Mutating a minibinder against a CYTH domain-containing protein from Haloferacales

Target sequence, possibly a single domain of the protein: MKFEPSQLSGNTEEIVSMFIEYVTRTDEEIKHEEERGQRKTQVKIFLANNHGFKLGSLNTEIERLAETEGLSDYIQRYITEHNFHEERLGEDVSYVEIDTPKRARTDQFVFIDDGDYLRVITAERRKWTKKTVEKLLQYLPSLERVFLTPSDLEEIVEELYGTSVSGFTAKYHSYKTDKRASIRFHGGTDEDLQKVENVFDAKPTRLEFKQRNSPDAAIRSSVAQEGHFTFSSVRPGSEERGRQTLEELSKGFESHDQQNYKIEHKPIRESFKDGFTIEGGTTLRLIDDSEEYTLDQDTADFLEERVLDHKRRYEYSVWEHGNYLVFDKDTSEPFEITVEAEDIHLHAKEATTSTSFRDFCSLVFEEFDSTYTLEKNSRKLKV

Starting minibinder, 64 residues: SYEEALRELEERMARATSLYERIYALDRFKVRVREAAGGFLTAAIRKLYLDQFRAFPENERRRR

In silico complex, binder last:
């Protein structure tokens, strides 16, 4: 779908309605597309935490990013390979184009400012959004993509009215075996997912579901760990349910992201010479629940190699094996890591925000081990 | 105020004997400046952090 900016509303509800109408199709139309194997028409929504991005300031933000000292080569290349155009449509809505001259492409997006979060809505295919807006959301310091655990995905879908799982992608990745496996199940149910999790220790990274507005399925949608969801179809007459589900998914993503990564800071009292606990500091734990790990491997050494050394993102100091003071060069934030057996603990320092925790967890799941679970608690810190 | 935050930073840095203590001083400075001035010092604060890691090799800092 291509749209002209002059035809777009500056009103959030009208923009959402336009995209829902774009995927509204009859049962006959859906059946014909399936029979012909036609490429599916989809609407995609990406969520990012908003840490100060202002609509209308996209090019200013890009210029500020380009002026960052020590900017990694792949980010610099991204900036030079693309042209960005933003047109403010309303108080909370911007139209955005990302041009890729080498590919003679212009990809179109609508940015919606919801305050603490930014939503990006598009009909562009994931093949192109991965190269354009998704990298933009990853590289701009004022934005950060939502990252969800497998259990978050399951809970978000279960919290919606009248849903059933209709497919999934589940992945297994373990640093201990250096194996990667992916299981894609079309037409799979909740019970099939549970079997895949139990038998293969694979966790969902994407869930497809159907949502009923009446006895028949009225909405087909999906949710993904990388903080996006899609609409594949909405039945005529269910457009209002589709709009409501889009907003409910947005809220579900926001709620789970906050629940996982929100950091609680309290006044810190400490004595370096006497050692004492700092009450109220936030610790995020990545817990290894697997029973199959009988190998005698040093988790700290693998974590250093695969995560801490990754793309020169982190500056870190080791004062005991498995104990790290870390500085995230991309966020300009410190935090601490303790490795206890196979579990990884992230400790917030006074200047730490959820951004560094979220980014680190994302790297762990992508580059180290996808089988960890997350547990957040307040705990005392001793230095 | 910004001046008070700078004074605290200078005092803590003067008595700091480890990388941990220097990073703690910067943490407190960053938080106080964020509250007072709204964050326009981000690049300068980033440089201050990096300078500490690079100037204090006393710990077994990992290569990269």
């Amino acid at each position: 779908m291509k749209f002209e900016p002059s035809q777009l509303s500056g009103n959030t509800e009208e923009i959402v309605s336009m995209f829902i109408e774009y995927v509204t199709r009859t049962d006959e139309e859906i059946k014909h597309e399936e029979e012909r194997g036609q490429r599916k028409t989809q609407v995609k929504i990406f969520l990012a935490n908003n840490h100060g991005f202002k609509l209308g300031s996209l090019n200013t933000e890009i210029e500020r990013l380009a002026e960052t000292e020590g900017l990694s080569d792949y980010i610099q290349r991204y900036i030079t390979e693309h042209n960005f155009h933003e047109e403010r449509l309303g108080e909370d809505v911007s139209y955005v184009e990302i041009d890729t001259p080498k590919r003679a492409r212009t990809d179109q997006f609508v940015f919606i400012d919801d305050g603490d979060y930014l939503r990006v809505i598009t009909a562009e295919r994931r093949k192109w959004t991965k190269k354009t807006v998704e990298k933009l959301l990853q590289y701009l310091p004022s934005l950060e993509r939502v990252f969800l655990t497998p259990s978050d995905l399951e809970e978000i879908v279960e919290e919606l009215y009248g849903t059933s799982v209709s497919g999934f992608t589940a992945k297994y990745h373990s640093y201990k075996t250096d194996k990667r496996a992916s299981i894609r199940f079309h037409g799979g149910t909740d019970e099939d997912l549970q079997k895949v999790e139990n038998v293969f220790d694979a966790k969902p990274t994407r869930l497809e579901f159907k949502q009923r507005n009446s006895p028949d399925a009225a909405i087909r949608s999906s949710v993904a760990q990388e903080g996006h969801f899609t609409f594949s179809s909405v039945r005529p007459g269910s457009e209002e349910r589709g709009r409501q589900t889009l907003e409910e998914l947005s809220k579900g993503f926001e709620s789970h992201d906050q629940q996982n990564y929100k950091i609680e800071h309290k006044p810190i009292r400490e004595s370096f010479k006497d050692g004492f606990t700092i009450e109220g500091g936030t610790t995020l734990r990545l817990i290894d629940d697997s029973e199959e790990y009988t190998l005698d491997q040093d988790t700290a050494d693998f974590l250093e190699e695969r995560v801490l050394d990754h793309k020169r993102r982190y500056e870190y100091s080791v004062w005991e094996h498995g104990n790290y003071l870390v500085f995230d060069k991309d966020t300009s934030e410190p935090f601490e890591i303790t490795v206890e057996a196979e579990d990884i603990h992230l400790h917030a320092k006074e200047a730490t925000t959820s951004t560094s925790f979220r980014d680190f967890c994302s790297l762990v799941f992508e580059e180290f081990d996808s089988t960890y679970t997350l547990e957040k608690n307040s705990r005392k810190l001793k230095v | 105020s910004y001046e008070e935050a700078l004074r605290e930073l200078e005092e803590r840095m003067a008595r700091a004997t480890s990388l941990y203590e220097r990073i703690y001083a910067l943490d407190r400075f960053k938080v106080r400046v964020r509250e007072a001035a709204g964050g326009f010092l981000t690049a300068a604060i980033r440089k201050l952090y990096l300078d500490q890691f690079r100037a204090f090799p006393e710990n077994e800092r990992r290569r990269r």

The site on this CYTH domain-containing protein centred on strands bearing Trp319, Leu325, Phe327 and Pro334, a nonpolar patch bordered by charged loop residues such as Lys329, Lys349 and Glu350. The binder met it with its second and third helices. All structures and effects on binding described here were inferred by computation, and none was observed experimentally. Each step mutated the best design so far, called the parent sequence, and was judged against it.

Step 1 was I23W, and computed binding went down sharply. In helix 2 of the binder, Ile23 had rested against target Leu325 and Pro334. With tryptophan there, the binder could not be placed reliably. The indole was probably too large for a space that suited a compact, branched side chain.

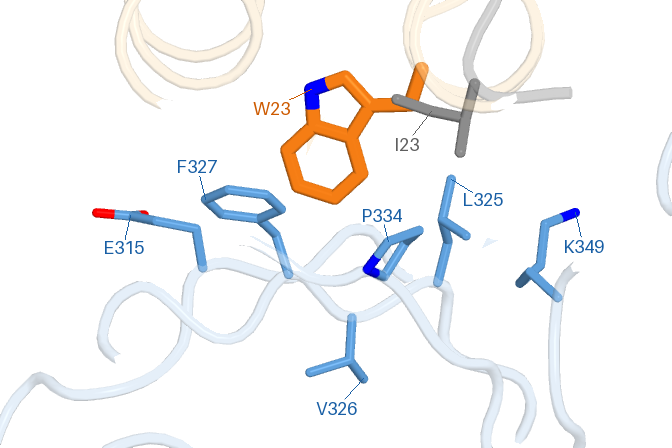
The I23W mutation near target Leu325, Phe327 and Pro334, with the old side chain in gray, the new one in orange and target residues in blue. These views use one predicted model apiece and draw its polar contacts as dashes; the text counts only contacts that most of the models share.

Step 2 combined E21F, V31H and R46Y, giving a far poorer predicted binder. Binder Glu21 had touched target Phe272, and Val31 had lain against target Glu350 and Ala351. In helix 3, Arg46 had leaned on target Phe327 and hydrogen-bonded to the backbone of Lys329. No dependable model of the complex emerged. Losing that bond or crowding the loop with histidine could have contributed, but the effects were not separable.

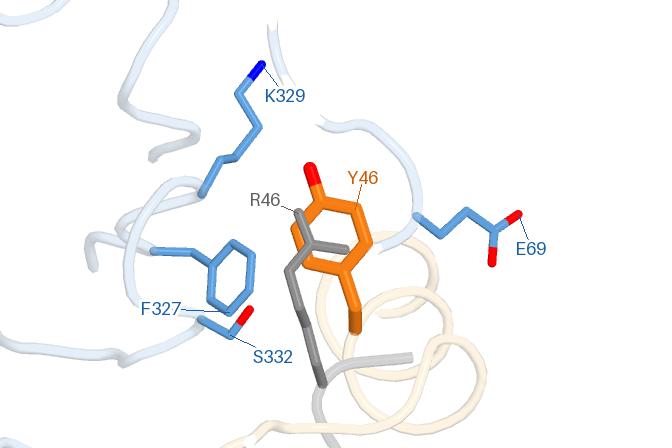
The R46Y mutation with target Glu69, Phe327, Lys329 and Ser332.

With R46Y, E60L and R64A in step 3, the modelled interface deteriorated. Binder Glu60 had shared a backbone-to-backbone hydrogen bond with target Val318, while the binder's terminal Arg64 had no consistent partner. The variant's placement was uncertain. R46Y had now featured in two setbacks, suggesting that tyrosine was a poor substitute for a flexible, positively charged donor, though it was not tested alone.

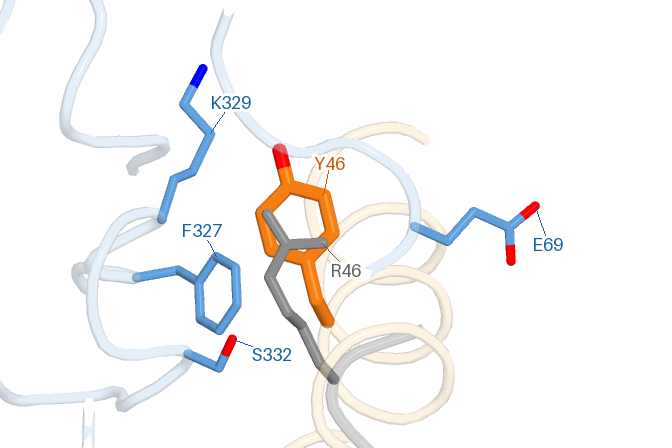
Target Glu69, Phe327, Lys329 and Ser332 around the R46Y mutation.

Step 4 introduced V31A, R46Q and Y49R, and computed binding went far down. Tyr49, in binder helix 3, had covered target Phe327 and Pro334. The mutations removed that ring while shortening the side chains at positions 31 and 46, and no trustworthy arrangement was found. Disturbing both helices at once may have been too much, and no single mutation could be blamed.

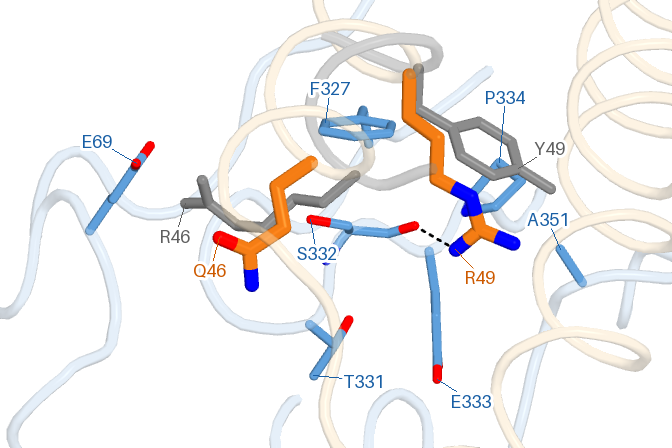
The Y49R and R46Q mutations with target Phe327, Ser332 and Pro334.

In step 5, L19S, L50Y and E60I made the modelled interface deteriorate badly. Binder Leu19 had contacted target Leu325, Leu50 had sat among target Glu315, Phe327 and Lys329, and Glu60 had supplied its backbone bond. The new contacts could not be established. A small, polar serine at position 19 plausibly sacrificed nonpolar burial, although the other mutations may have shared the cost.

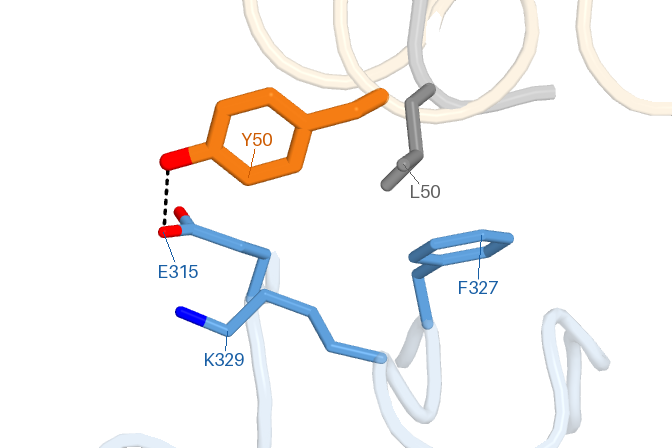
The L50Y mutation with target Glu315, Phe327 and Lys329.

Step 6 brought K30F, L50Y and R62K, and computed binding stayed about level. The binder shifted on the target. In helix 2, Lys30 had hydrogen-bonded to the backbone of target Ser332, whereas Phe30 lay against target Glu350 and Ala351. Tyr50 retained contact with target Phe327 and Lys329, so tyrosine could be accommodated there. Binder Arg62 had rested on target Tyr316, which Lys62 only grazed. Elsewhere, binder Asp27 gained contact with target Glu350, while Ile23 and Arg46 parted from target Pro334 and Phe327, respectively. Gains and losses apparently cancelled, and the parent sequence was retained.

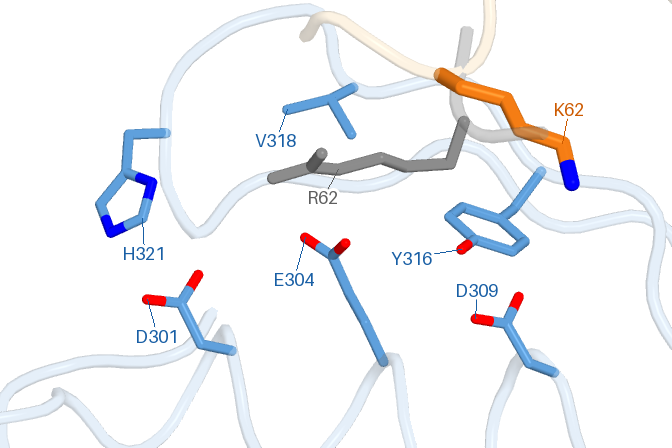
The R62K mutation with target Asp309, Tyr316 and Val318.

Step 7 tested R62K alone and left the modelled interface neither better nor worse. Lys62, late in helix 3, had no lasting target contact, while binder Ile23 picked up target Lys349. The arginine's contact with target Tyr316 therefore seemed dispensable. The mutation was not kept.

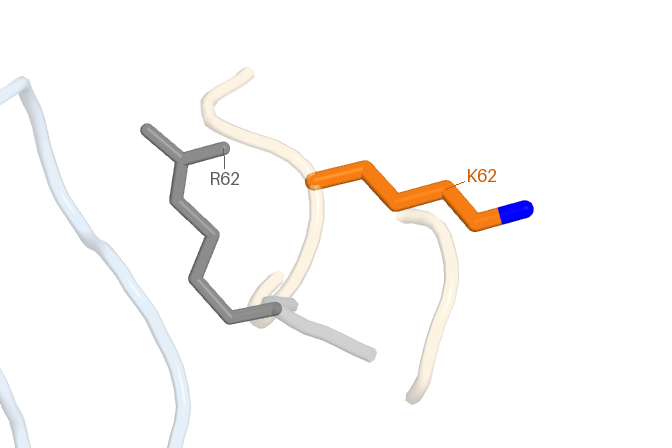
The R62K mutation, with the old binder superimposed on the new pose and no target residue near enough to draw.

A poorer predicted binder came from Y20I, K30I and R64L in step 8. Tyr20, in binder helix 2, had lain against target Trp319, and Lys30 had bonded to the backbone of target Ser332. None of the new side chains could form hydrogen bonds, but without a reliable model of the complex, the contacts did not reveal which mutation mattered.

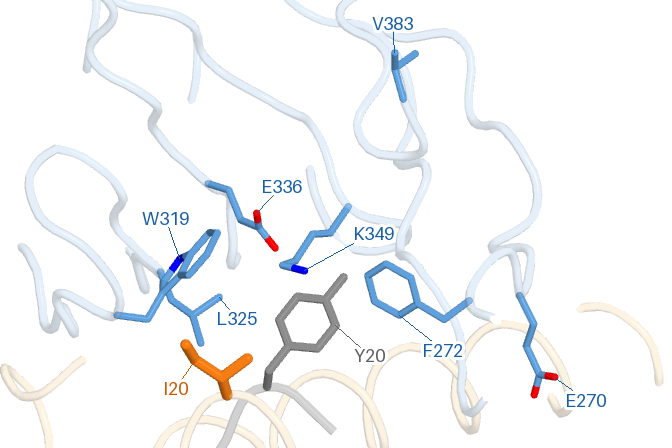
The Y20I mutation with target Trp319, Leu325 and Glu336.

Step 9 combined R34Y, R54F and R64N, and computed binding went down. Binder Arg34 had only brushed target Glu350, Ala351 and Thr353, and Arg54 had sat near the like charge of target Lys329. These contacts did not explain the decline, and the variant had no well-defined placement. Removing three arginines may have reduced longer-range attraction to acidic target residues.

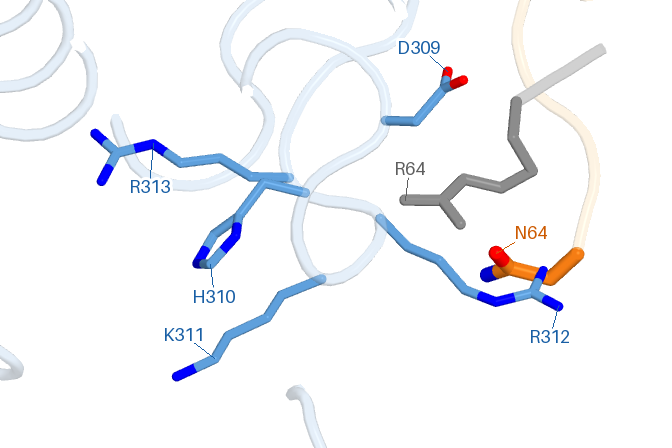
The R64N mutation near target Asp309, Lys311 and Arg313, with the variant superimposed on the parent's pose.

After E21F, D27F and Y49N in step 10, the modelled interface deteriorated severely. Asp27, in binder helix 2, had formed a salt bridge with target Lys349 and touched Ala351. Phenylalanine could not pair with that charge, a plausible cost, but binder Glu21 and Tyr49 were replaced too. No convincing complex was predicted, and the starting design remained the parent sequence.

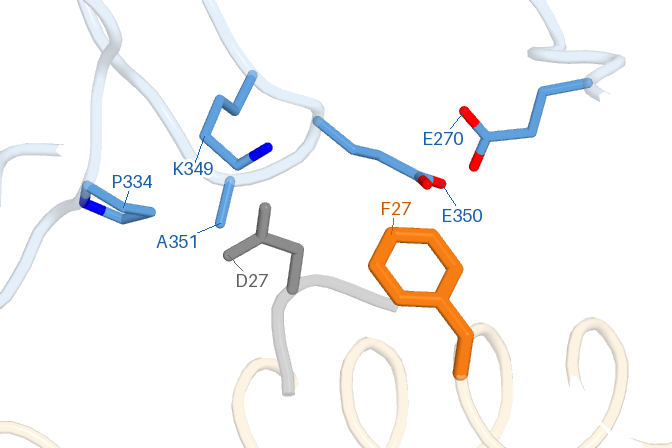
The D27F mutation near target Lys349, Glu350 and Ala351, with the variant overlaid on the parent's pose.

Step 11 was Y20R, and computed binding went up. Where tyrosine had simply leaned on target Trp319, Arg20 lay along target Phe276, Trp319 and Leu325, hydrogen-bonded to the Phe276 backbone and formed a salt bridge with Glu336. Arginine appeared to suit this spot because its long stem could cover nonpolar surface while its charged tip reached polar partners. Binder Asn59 also gained contact with target Val318, including a hydrogen bond to its backbone. Y20R entered the parent sequence.

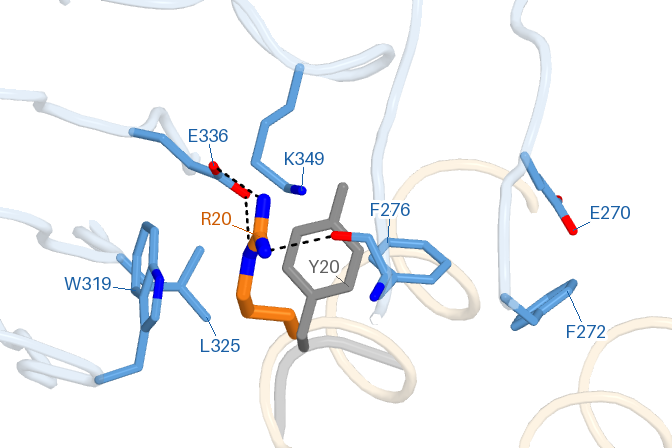
The Y20R mutation with target Phe276, Trp319, Leu325 and Glu336.

Step 12 added K30L, Y49R and P57V, producing a far better predicted binder. As the binder shifted, two positions effectively traded jobs. Leu30 gave up lysine's hydrogen bond to the target Ser332 backbone and settled on Pro334, while Arg49 gave up tyrosine's contacts with target Phe327 and Pro334 and took over the Ser332 bond. In helix 3, Val57 met target Ser317, where proline had made no regular contact; removing proline may also have steadied the helix.

Binder Leu19 moved from target Leu325 to Trp319, and Ile23 exchanged target Pro334 for Trp319. Binder Asp27 lost its packing against target Ala351, and Arg20 came near the like charge of target Lys349. The trade between positions 30 and 49 might explain why Y49R fared differently here than in step 4, though no mutation could be credited alone. All three were carried forward.

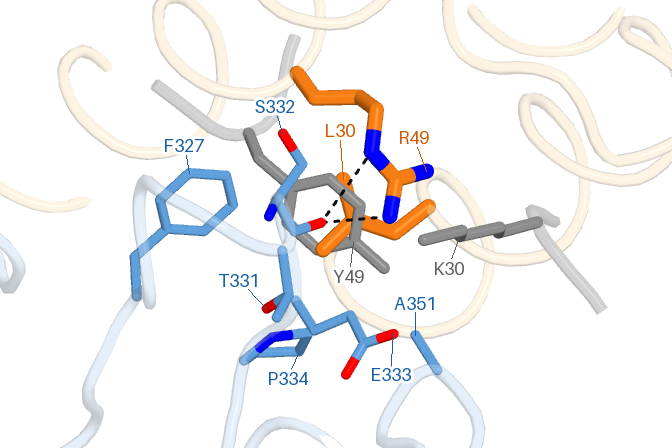
The Y49R and K30L mutations with target Phe327, Ser332 and Pro334.

In step 13, D27N, R28Q and K47P sent computed binding steeply down. In the parent sequence, Asp27 had hydrogen-bonded to the backbone of target Glu350 and Ala351, despite the nearby like charge, and binder Arg28 had formed a salt bridge with that glutamate. Binder Lys47 had no stable partner, but proline there could have distorted helix 3. Either this or the loss of the charges might explain why the variant found no reliable placement.

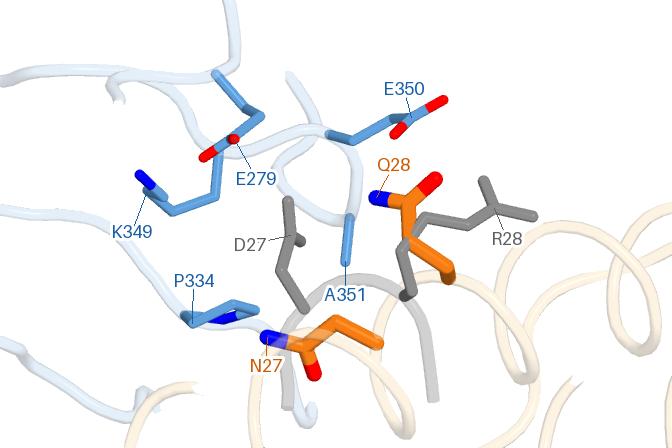
The D27N and R28Q mutations near target Lys349, Glu350 and Ala351, with the variant superimposed on the parent's pose.

Step 14 was R46K, and computed binding was essentially unchanged. Binder Arg46 by then hydrogen-bonded to the backbone of target Asp330, and Lys46 did the same. Either long, positively charged donor seemed adequate, and the parent sequence kept its arginine.

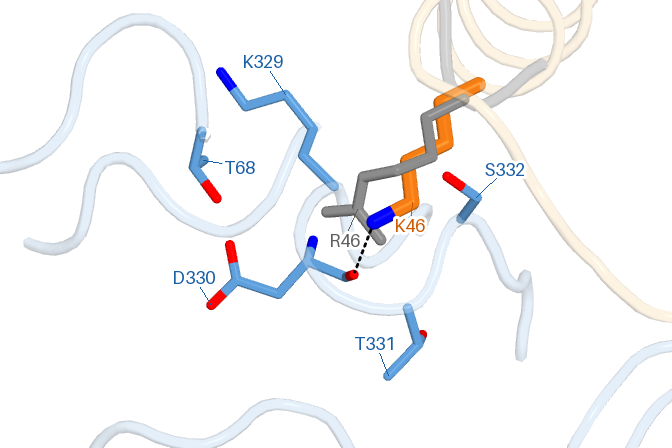
The R46K mutation with target Lys329, Asp330 and Thr331.

The best design carried Y20R, K30L, Y49R and P57V. It was a far better predicted binder than the starting design, and its interface was modelled with confidence.

Final sequence: SYEEALRELEERMARATSLRERIYALDRFLVRVREAAGGFLTAAIRKLRLDQFRAFVENERRRR

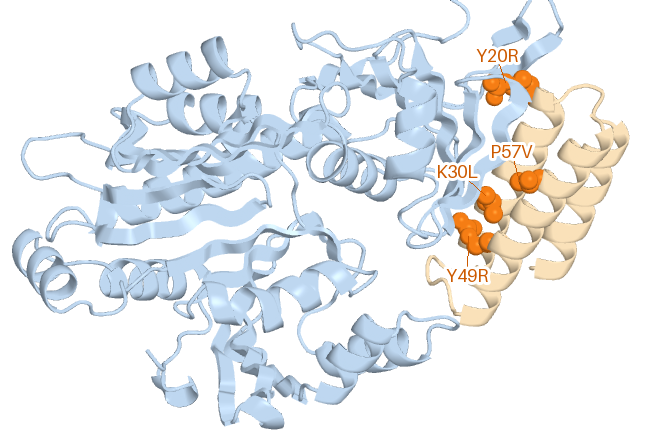
The final complex, with the target in pale blue, the binder in pale orange and the side chains from Y20R, K30L, Y49R and P57V as orange spheres.

The predictions favored a binder that covered the target's strands with nonpolar side chains: Leu19 and Ile23 on target Trp319, Ile23 and Phe56 on target Leu325, Leu50 and Phe53 on target Phe327, Leu30 on target Pro334, and Val57 on target Ser317. Around that core they favored long, positively charged side chains. Arginine at position 20, paired with target Glu336, was the only gain traced to a single mutation. Arginine or lysine at 46 served the backbone of target Asp330, and arginine at 49, introduced together with Leu30 and Val57, served that of target Ser332. Binder Asp27, Arg28, Val31 and Arg34 held the target loop from Lys349 to Ala351, and binder Arg34 and Arg54 formed salt bridges with target Glu333 and Glu315, respectively.

The clearest thing to avoid in the predictions was tryptophan's bulk at position 23. On the weaker evidence of combined mutations, they also disfavored serine at 19, tyrosine at 46, removal of the charges at 27 and 28, and proline at 47 within helix 3.